Researcher: The target is a phosphoribosylpyrophosphate synthetase from Bacteroidota, possibly just one domain of it.

Target sequence: MDQKFHYATVTEAISQLKEQGYTLDFNLIENQFKAGEQAFAANEFEIVDLYRYEGASDPADEAIVYALASASGIKGILVSGYGISTDDASTESLQQLHYKYQQSQQR

Starting nanobody: QVQLQESGGGLVQPGGSLRLSCAASGDISGVNILGWYRQSPGKQRELVATILRSGRTYHVYSVKGRFTISRENAKNAWYLQMNSLKPEDTGVYYCHAEWSVFSSSWGQGTQVTVSS

Modelled complex:
Amino acid sequence: MDQKFHYATVTEAISQLKEQGYTLDFNLIENQFKAGEQAFAANEFEIVDLYRYEGASDPADEAIVYALASASGIKGILVSGYGISTDDASTESLQQLHYKYQQSQQR
Amino acid sequence: QVQLQESGGGLVQPGGSLRLSCAASGDISGVNILGWYRQSPGKQRELVATILRSGRTYHVYSVKGRFTISRENAKNAWYLQMNSLKPEDTGVYYCHAEWSVFSSSWGQGTQVTVSS
């Protein structure tokens, strides 16, 4: 299946995702996706798509834009490298989500 | 494009049961979100239940405990078991599959009528 999800910039990716209903801007803190005062357990979500971007000043500072959806229909965006939580549980949860997504693409 | 076809709708008395099936023309094992929606007369289409690739499910409050979504990847199908049906459940039920942000498909709909 030939699908076009690669966008030239992070801003373009966010704009397009929001047009498709991914309107919440998440932070991942204490194993929860938080958007303003709303909080959702991270394990209720799956990565639907992701887009990788090289850092502007250092190629090793990769940014990843995640499109996230829950079974209940909650849809939002997480951007790594923009102040994402540093706690171990949140880091592990994101790695597990990312690993599961990569496995689904290799199938 | 993947085609979706619902079956199992019909007329049933209150308290009865129906099982809806959605058959996909292609492999669903990698599909992120599978769902059932319904549209009651005079209302917009609303979510009824979803099942993620992980197997995690969600049911809207009005059907929780009565309806159960399940998926059978080997048959490229998913189901909605509807028990203890009420007149309020009457409507056209649509199956839906979302492969990615921009790639999804809808079925044509199957009528469910709950009336004595």
């Amino acid at each position: 299946m030939d699908q076009k999800f690669h966008y030239a910039t992070v801003t373009e990716a966010i704009s397009q995702l929001k047009e498709q209903g991914y309107t919440l801007d998440f932070n991942l803190i204490e194993n929860q996706f938080k958007a303003g005062e709303q909080a959702f357990a991270a394990n209720e979500f799956e990565i639907v798509d992701l887009y990788r971007y090289e850092g502007a000043s250092d190629p090793a500072d990769e940014a990843i834009v995640y499109a996230l959806a829950s079974a209940s229909g909650i849809k939002g965006i997480l951007v790594s490298g923009y102040g994402i939580s540093t706690d171990d549980a949140s880091t592990e949860s994101l790695q597990q989500l990312h690993y599961k997504y990569q496995q689904s693409q290799q199938r | 494009q993947v085609q979706l076809q619902e079956s199992g709708g019909g007329l049933v008395q209150p308290g009865g049961s129906l099982r809806l099936s959605c058959a996909a023309s292609g492999d669903i094992s990698g599909v992120n979100i599978l769902g059932w929606y319904r549209q009651s007369p005079g209302k917009q289409r609303e979510l009824v239940a979803t099942i993620l690739r992980s197997g995690r499910t969600y049911h809207v409050y009005s059907v929780k405990g009565r309806f159960t979504i399940s998926r059978e990847n080997a048959k490229n199908a998913w189901y909605l078991q509807m028990n203890s049906l009420k007149p309020e459940d009457t409507g056209v039920y649509y199956c839906h599959a979302e492969w990615s942000v921009f790639s999804s498909s809808w079925g044509q709909g199957t009528q469910v009528t709950v009336s004595s």

How does this binder sit on the target?

Modeller: The prediction cannot place it with any certainty. All the structures and outcomes here are computed, not measured. Residues are numbered sequentially along each chain, without an antibody numbering scheme.

Researcher: The first trial mutates the binder's CDR3, V to P at position 101. What happens?

Modeller: It ranks far higher and becomes the baseline. The binder now has a defined pose, with P101 nestled against target L17, Y22, V48 and D49. Proline restricts the backbone, so it may hold the loop in a shape that suits this largely hydrophobic patch.

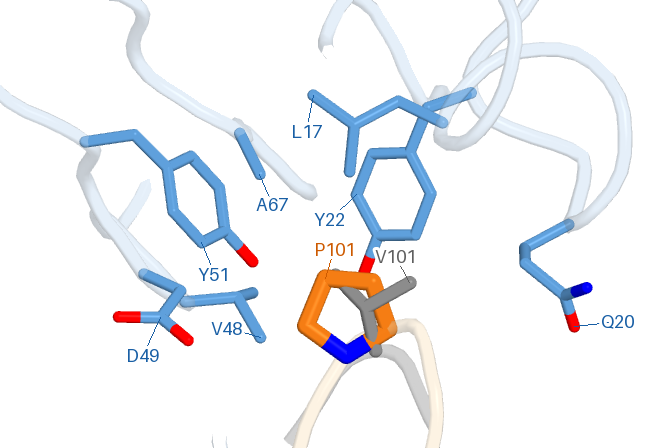
V to P at position 101 near target L17, Y22, V48 and D49, with the old side chain gray, the new one orange and target residues blue. Here and below, any dashes link polar atoms that lie close in one sampled model; only those that persist from model to model count as bonds in the text.

Researcher: What about G to Q at position 30 in CDR1, together with F to L at position 102 in CDR3?

Modeller: That pair ranks far lower. Binder G30 has no steady contact, whereas F102 lies against target F5, Y7, Q16, L17 and Q20. With both mutations the pose becomes uncertain. Losing the aromatic ring is a plausible cause, but this trial cannot separate the two.

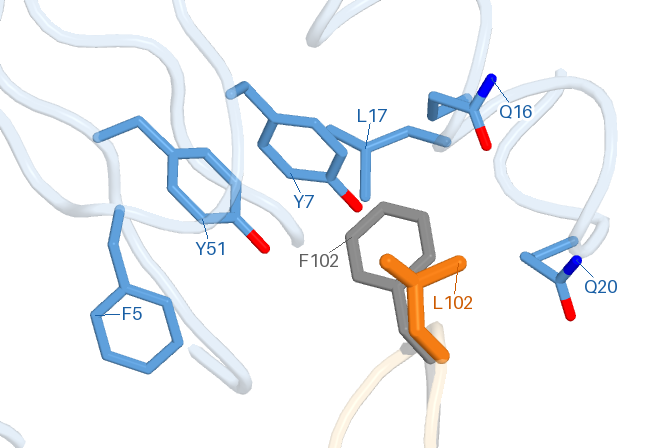
F to L at position 102, beside target F5, Y7, Q16, L17 and Q20.

Researcher: In CDR2, how does L to V at position 52 fare?

Modeller: Far lower than the baseline. Binder L52 rests against target E46, S70 and A71, and with valine there is no reliable placement. The shorter side chain, branched close to the backbone, probably cannot fill the same space.

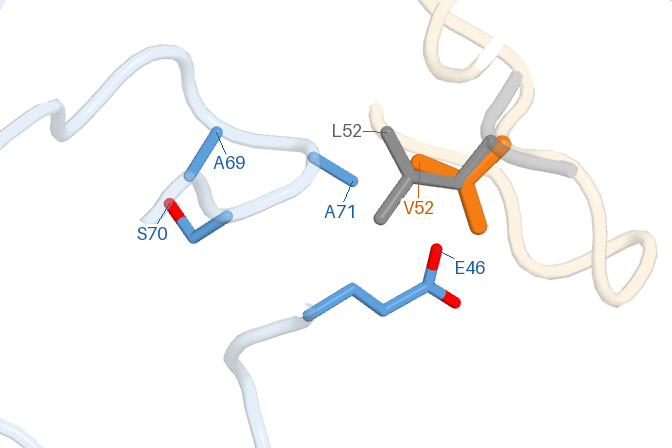
L to V at position 52, laid onto the earlier design's pose near target E46, S70 and A71.

Researcher: And L to F at position 52?

Modeller: This also ranks far lower. Leucine's fit against target E46, S70 and A71 again gives way to an unsettled pose. Since both a smaller and a larger hydrophobic residue lose, the site appears to select for shape.

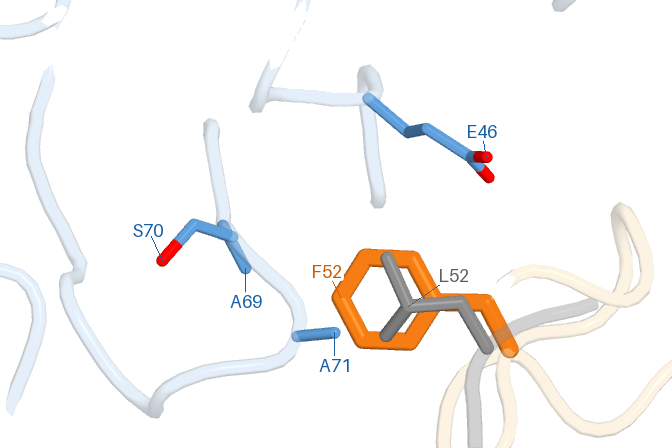
L to F at position 52, with target E46, A69, S70 and A71.

Researcher: Still in CDR2, what of R to H at position 56 with Y to W at position 58?

Modeller: The ranking is about level, so the baseline stays. Binder R56 hydrogen-bonds to the backbone of target N43 and touches E44 and A71, while histidine only grazes them. W58 covers target A71 and S72 as tyrosine does. Both positions seem tolerant, though opposing effects could be cancelling.

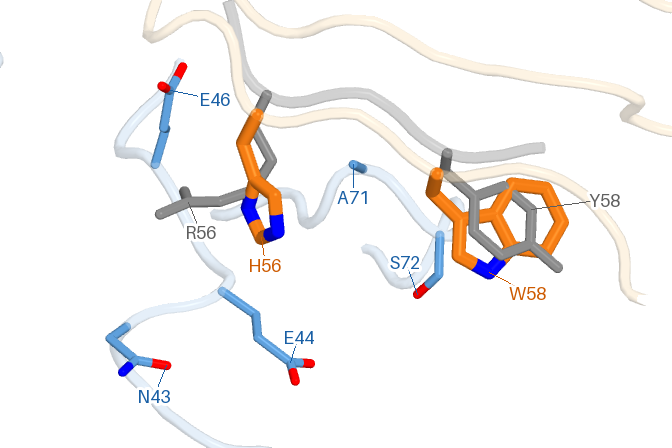
R to H at position 56 and Y to W at position 58, near target N43, E44, A71 and S72.

Researcher: What does F to L at position 102 do by itself?

Modeller: It ranks lower. Leucine keeps contact with target Y7 and Q20 but loses F5, Q16 and L17, which suggests that the broad ring is needed to span this patch. The drop is smaller than with glutamine at binder position 30, so that mutation probably added to the earlier loss.

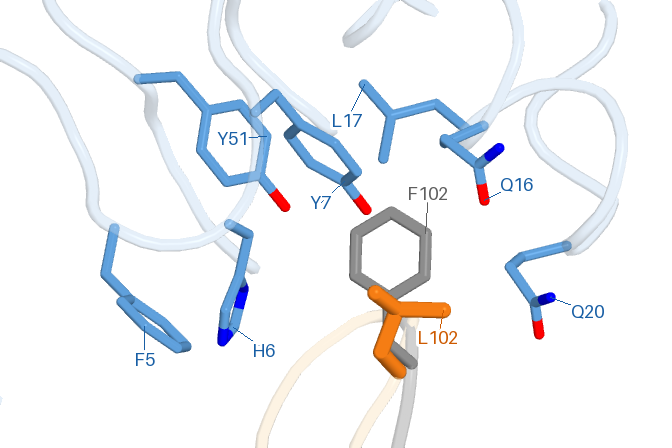
F to L at position 102, among target F5, Y7, Q16, L17 and Q20.

Researcher: Also in CDR3, how about S to Y at position 100?

Modeller: The design falls far lower. Binder S100 only brushes target V48 and D49, yet tyrosine leaves the binder without a dependable pose. A light contact need not mean spare room, and the ring may crowd the neighbouring P101.

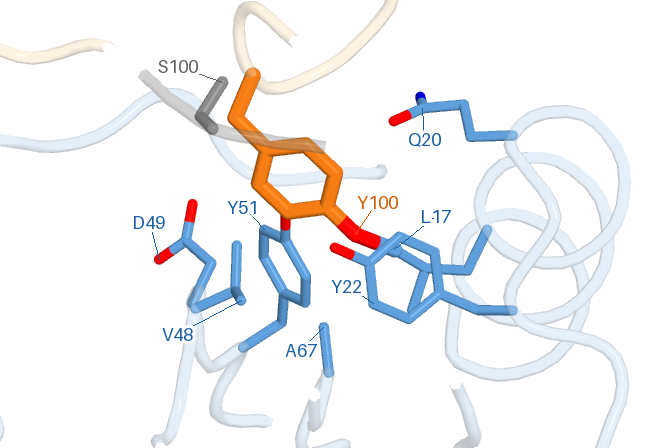
S to Y at position 100, near target Y22, V48 and D49.

Researcher: Next is I to F at position 33, in CDR1.

Modeller: That ranks far lower. Binder I33 makes glancing contact with target Y22, A69 and K75, and with phenylalanine the placement is doubtful. A rigid ring may be too bulky for the gap.

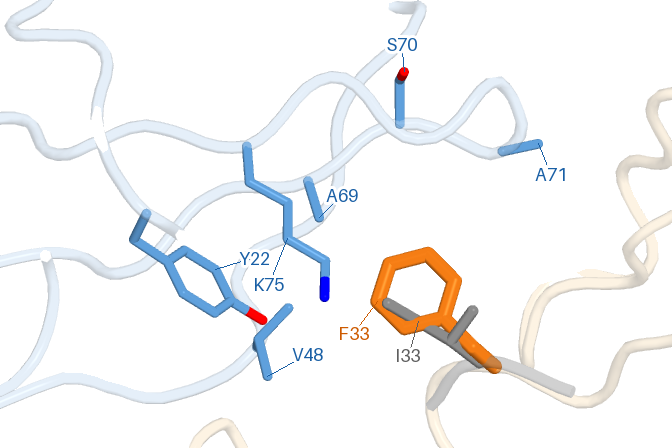
I to F at position 33, near target Y22, A69 and K75.

Researcher: What comes of T to V at position 50, in CDR2?

Modeller: A far lower ranking. Binder T50 hydrogen-bonds to the backbone of target A71. Valine is almost the same size but has a methyl in place of the hydroxyl, and the pose is no longer well defined. That points to the hydrogen bond as an anchor.

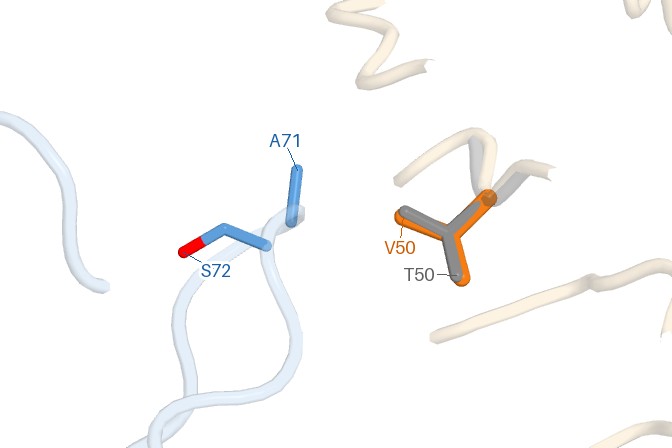
T to V at position 50, laid onto the earlier design's pose beside target A71 and S72.

Researcher: Consider G to L at position 30 with E to Y at position 98, in CDR3.

Modeller: Together they rank far lower. Binder G30 has no steady partner, but E98 hydrogen-bonds to target Y22 and forms a salt bridge with K75. The variant has no trustworthy pose. Tyrosine cannot supply the negative charge, a likely cost, although leucine at position 30 may share the blame.

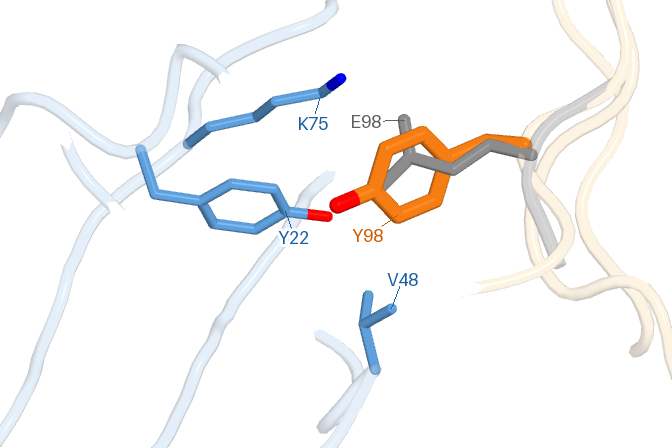
E to Y at position 98, laid onto the earlier design's pose near target Y22 and K75.

Researcher: And G to S at position 30 with F to L at position 102?

Modeller: Lower, much as with the leucine mutation alone. Binder S30, like glycine, makes no lasting contact, and L102 again reaches only target Y7 and Q20. Serine seems to add little either way.

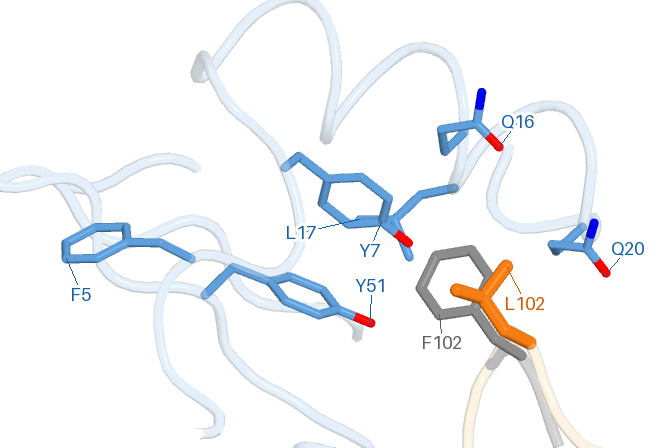
F to L at position 102, shown with target F5, Y7, L17 and Q20.

Researcher: Back in CDR2, what does R to W at position 53 do?

Modeller: It ranks higher, and tryptophan is carried into the baseline. Binder R53 touches target S104 but sits close to R107, another positive charge. W53 lies against target Q103 and S104, and its backbone hydrogen-bonds to E46. The gain plausibly combines relief from repulsion with a broad ring resting on the helix.

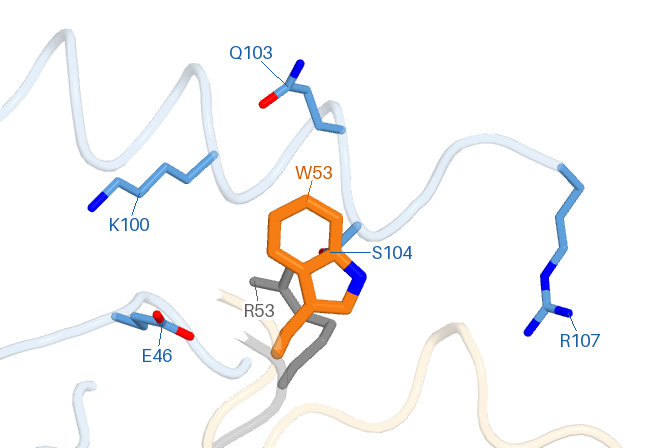
R to W at position 53, with target E46, Q103, S104 and R107.

Researcher: On that baseline, how is S to I at position 100?

Modeller: It lands far lower. Serine's light touch on target V48 and D49 is replaced by an uncertain pose, as with tyrosine. Both replacements are larger and lack serine's short polar side chain, so the loop may need something compact here.

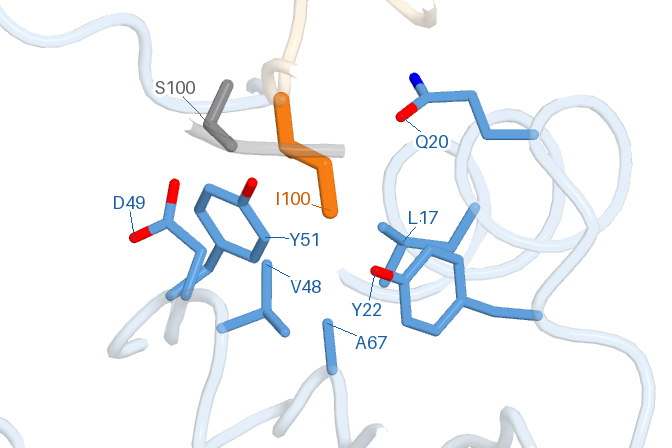
S to I at position 100, near target Y22, V48 and D49.

Researcher: In CDR1, what about S to R at position 29 with N to I at position 32?

Modeller: The pair ranks higher, and both mutations join the baseline. Binder S29 skims target R107, whereas R29 has no steady contact. Binder N32 touches target V48 and hydrogen-bonds to its backbone, and I32 keeps the contact without the bond. Isoleucine against valine is a sensible hydrophobic match, but neither mutation is tested alone, so neither can take the credit.

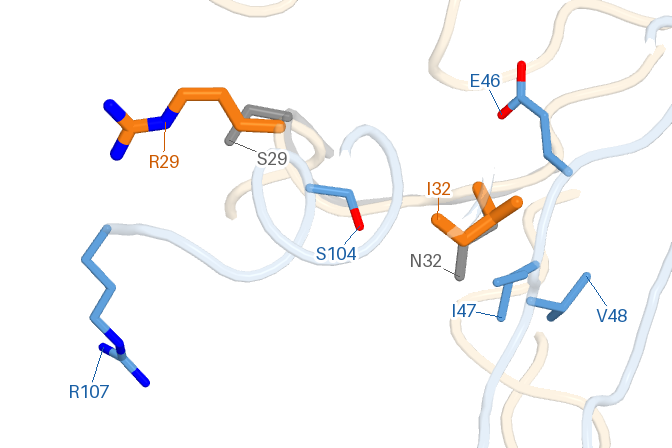
S to R at position 29 and N to I at position 32, near target V48 and R107.

Researcher: What happens with W to T at position 53?

Modeller: The ranking is far lower. Threonine keeps the backbone hydrogen bond to target E46 but gives up the ring's contacts with Q103, S104 and K100, which it also reaches in this baseline. Binder I33 loses a contact with target V48 too. Threonine is uncharged as well, so avoiding repulsion seems insufficient, and the ring itself appears to matter.

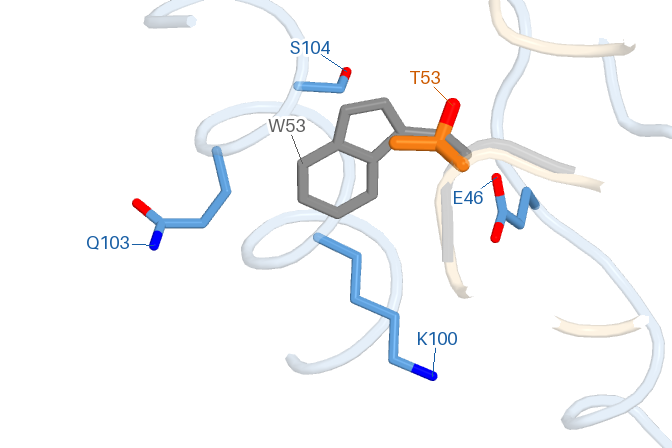
W to T at position 53, with target E46, K100, Q103 and S104.

Researcher: And Y to H at position 58?

Modeller: It ranks about the same and is not kept. Histidine sits against target A71 and S72 just as tyrosine does. Together with the earlier tryptophan, this suggests that various flat rings can cover that loop.

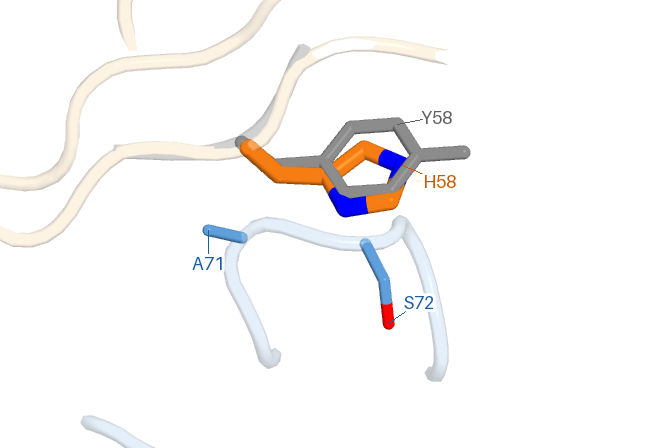
Y to H at position 58, beside target A71 and S72.

Researcher: How about I to Y at position 33 with S to L at position 54, in CDR2?

Modeller: That combination ranks far lower. In the baseline, binder I33 leans on target V48, and S54 hydrogen-bonds to target E46 through both backbone and side chain. The variant cannot be placed reliably. Tyrosine may crowd position 33 as phenylalanine seems to, and leucine removes a hydroxyl suited to glutamate. Either could be responsible.

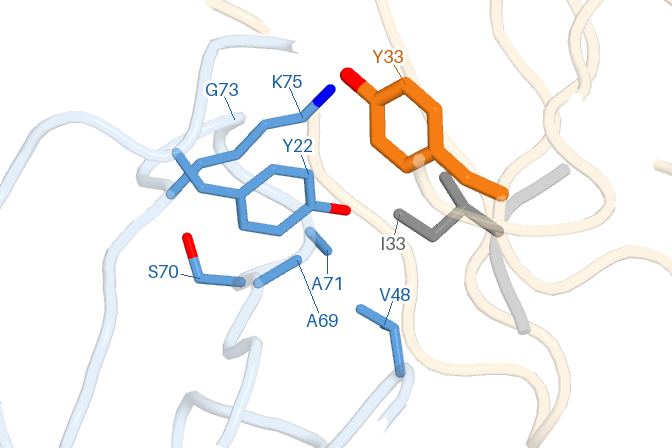
I to Y at position 33, near target Y22, V48, A69 and K75.

Researcher: What does L to A at position 34, in CDR1, do?

Modeller: The ranking is essentially unchanged, so leucine stays. Neither side chain has a steady target contact. Binder S100 settles more closely against target D49, without an evident benefit.

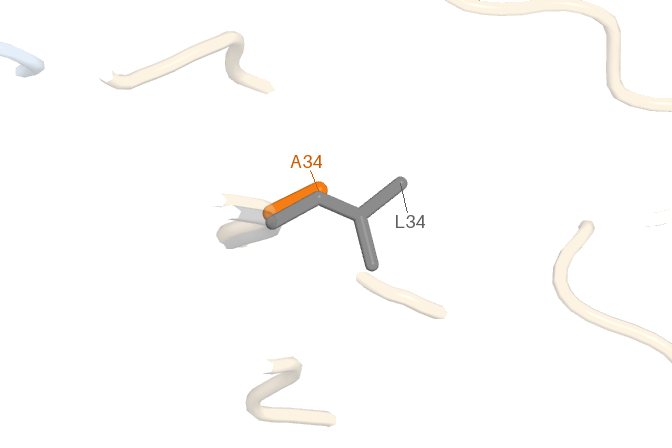
L to A at position 34, with no target residue close enough to be drawn.

Researcher: Which design is best overall?

Modeller: The one carrying P101, W53, R29 and I32. It ranks far higher than the start, and its interface is predicted with confidence.

Final sequence: QVQLQESGGGLVQPGGSLRLSCAASGDIRGVIILGWYRQSPGKQRELVATILWSGRTYHVYSVKGRFTISRENAKNAWYLQMNSLKPEDTGVYYCHAEWSPFSSSWGQGTQVTVSS

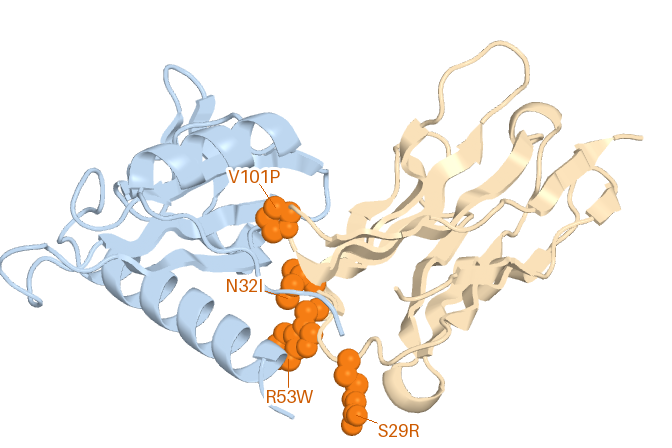
The final complex, with the target pale blue, the binder pale orange and side chains that differ from the start as orange spheres.

Researcher: What does this target want from a binder?

Modeller: In CDR3, the predictions favor P101 against the target patch around L17, Y22 and V48, and the ring of F102 across target F5, Y7, Q16, L17 and Q20. Binder position 100 does best as the small serine. E98 supplies an acid for target K75 and Y22, though it is only changed in a pair.

In CDR2, they favor the T50 hydroxyl for the backbone of target A71, leucine's shape at position 52, and a large aromatic at position 53 against the helix bearing target K100, Q103 and S104. Binder S54 hydrogen-bonds to target E46, and R56 forms a salt bridge with target E44 in the final design, although position 56 seems tolerant, as do 58 and 34. In CDR1, I32 and I33 present aliphatic side chains to target V48.

The changes to avoid, for predicted binding, are rings at binder positions 33 and 52, bulk at 100, smaller side chains at 52, 53 and 102, and loss of the hydroxyl at 50. A positive charge at position 53, beside target R107, also looks unfavorable.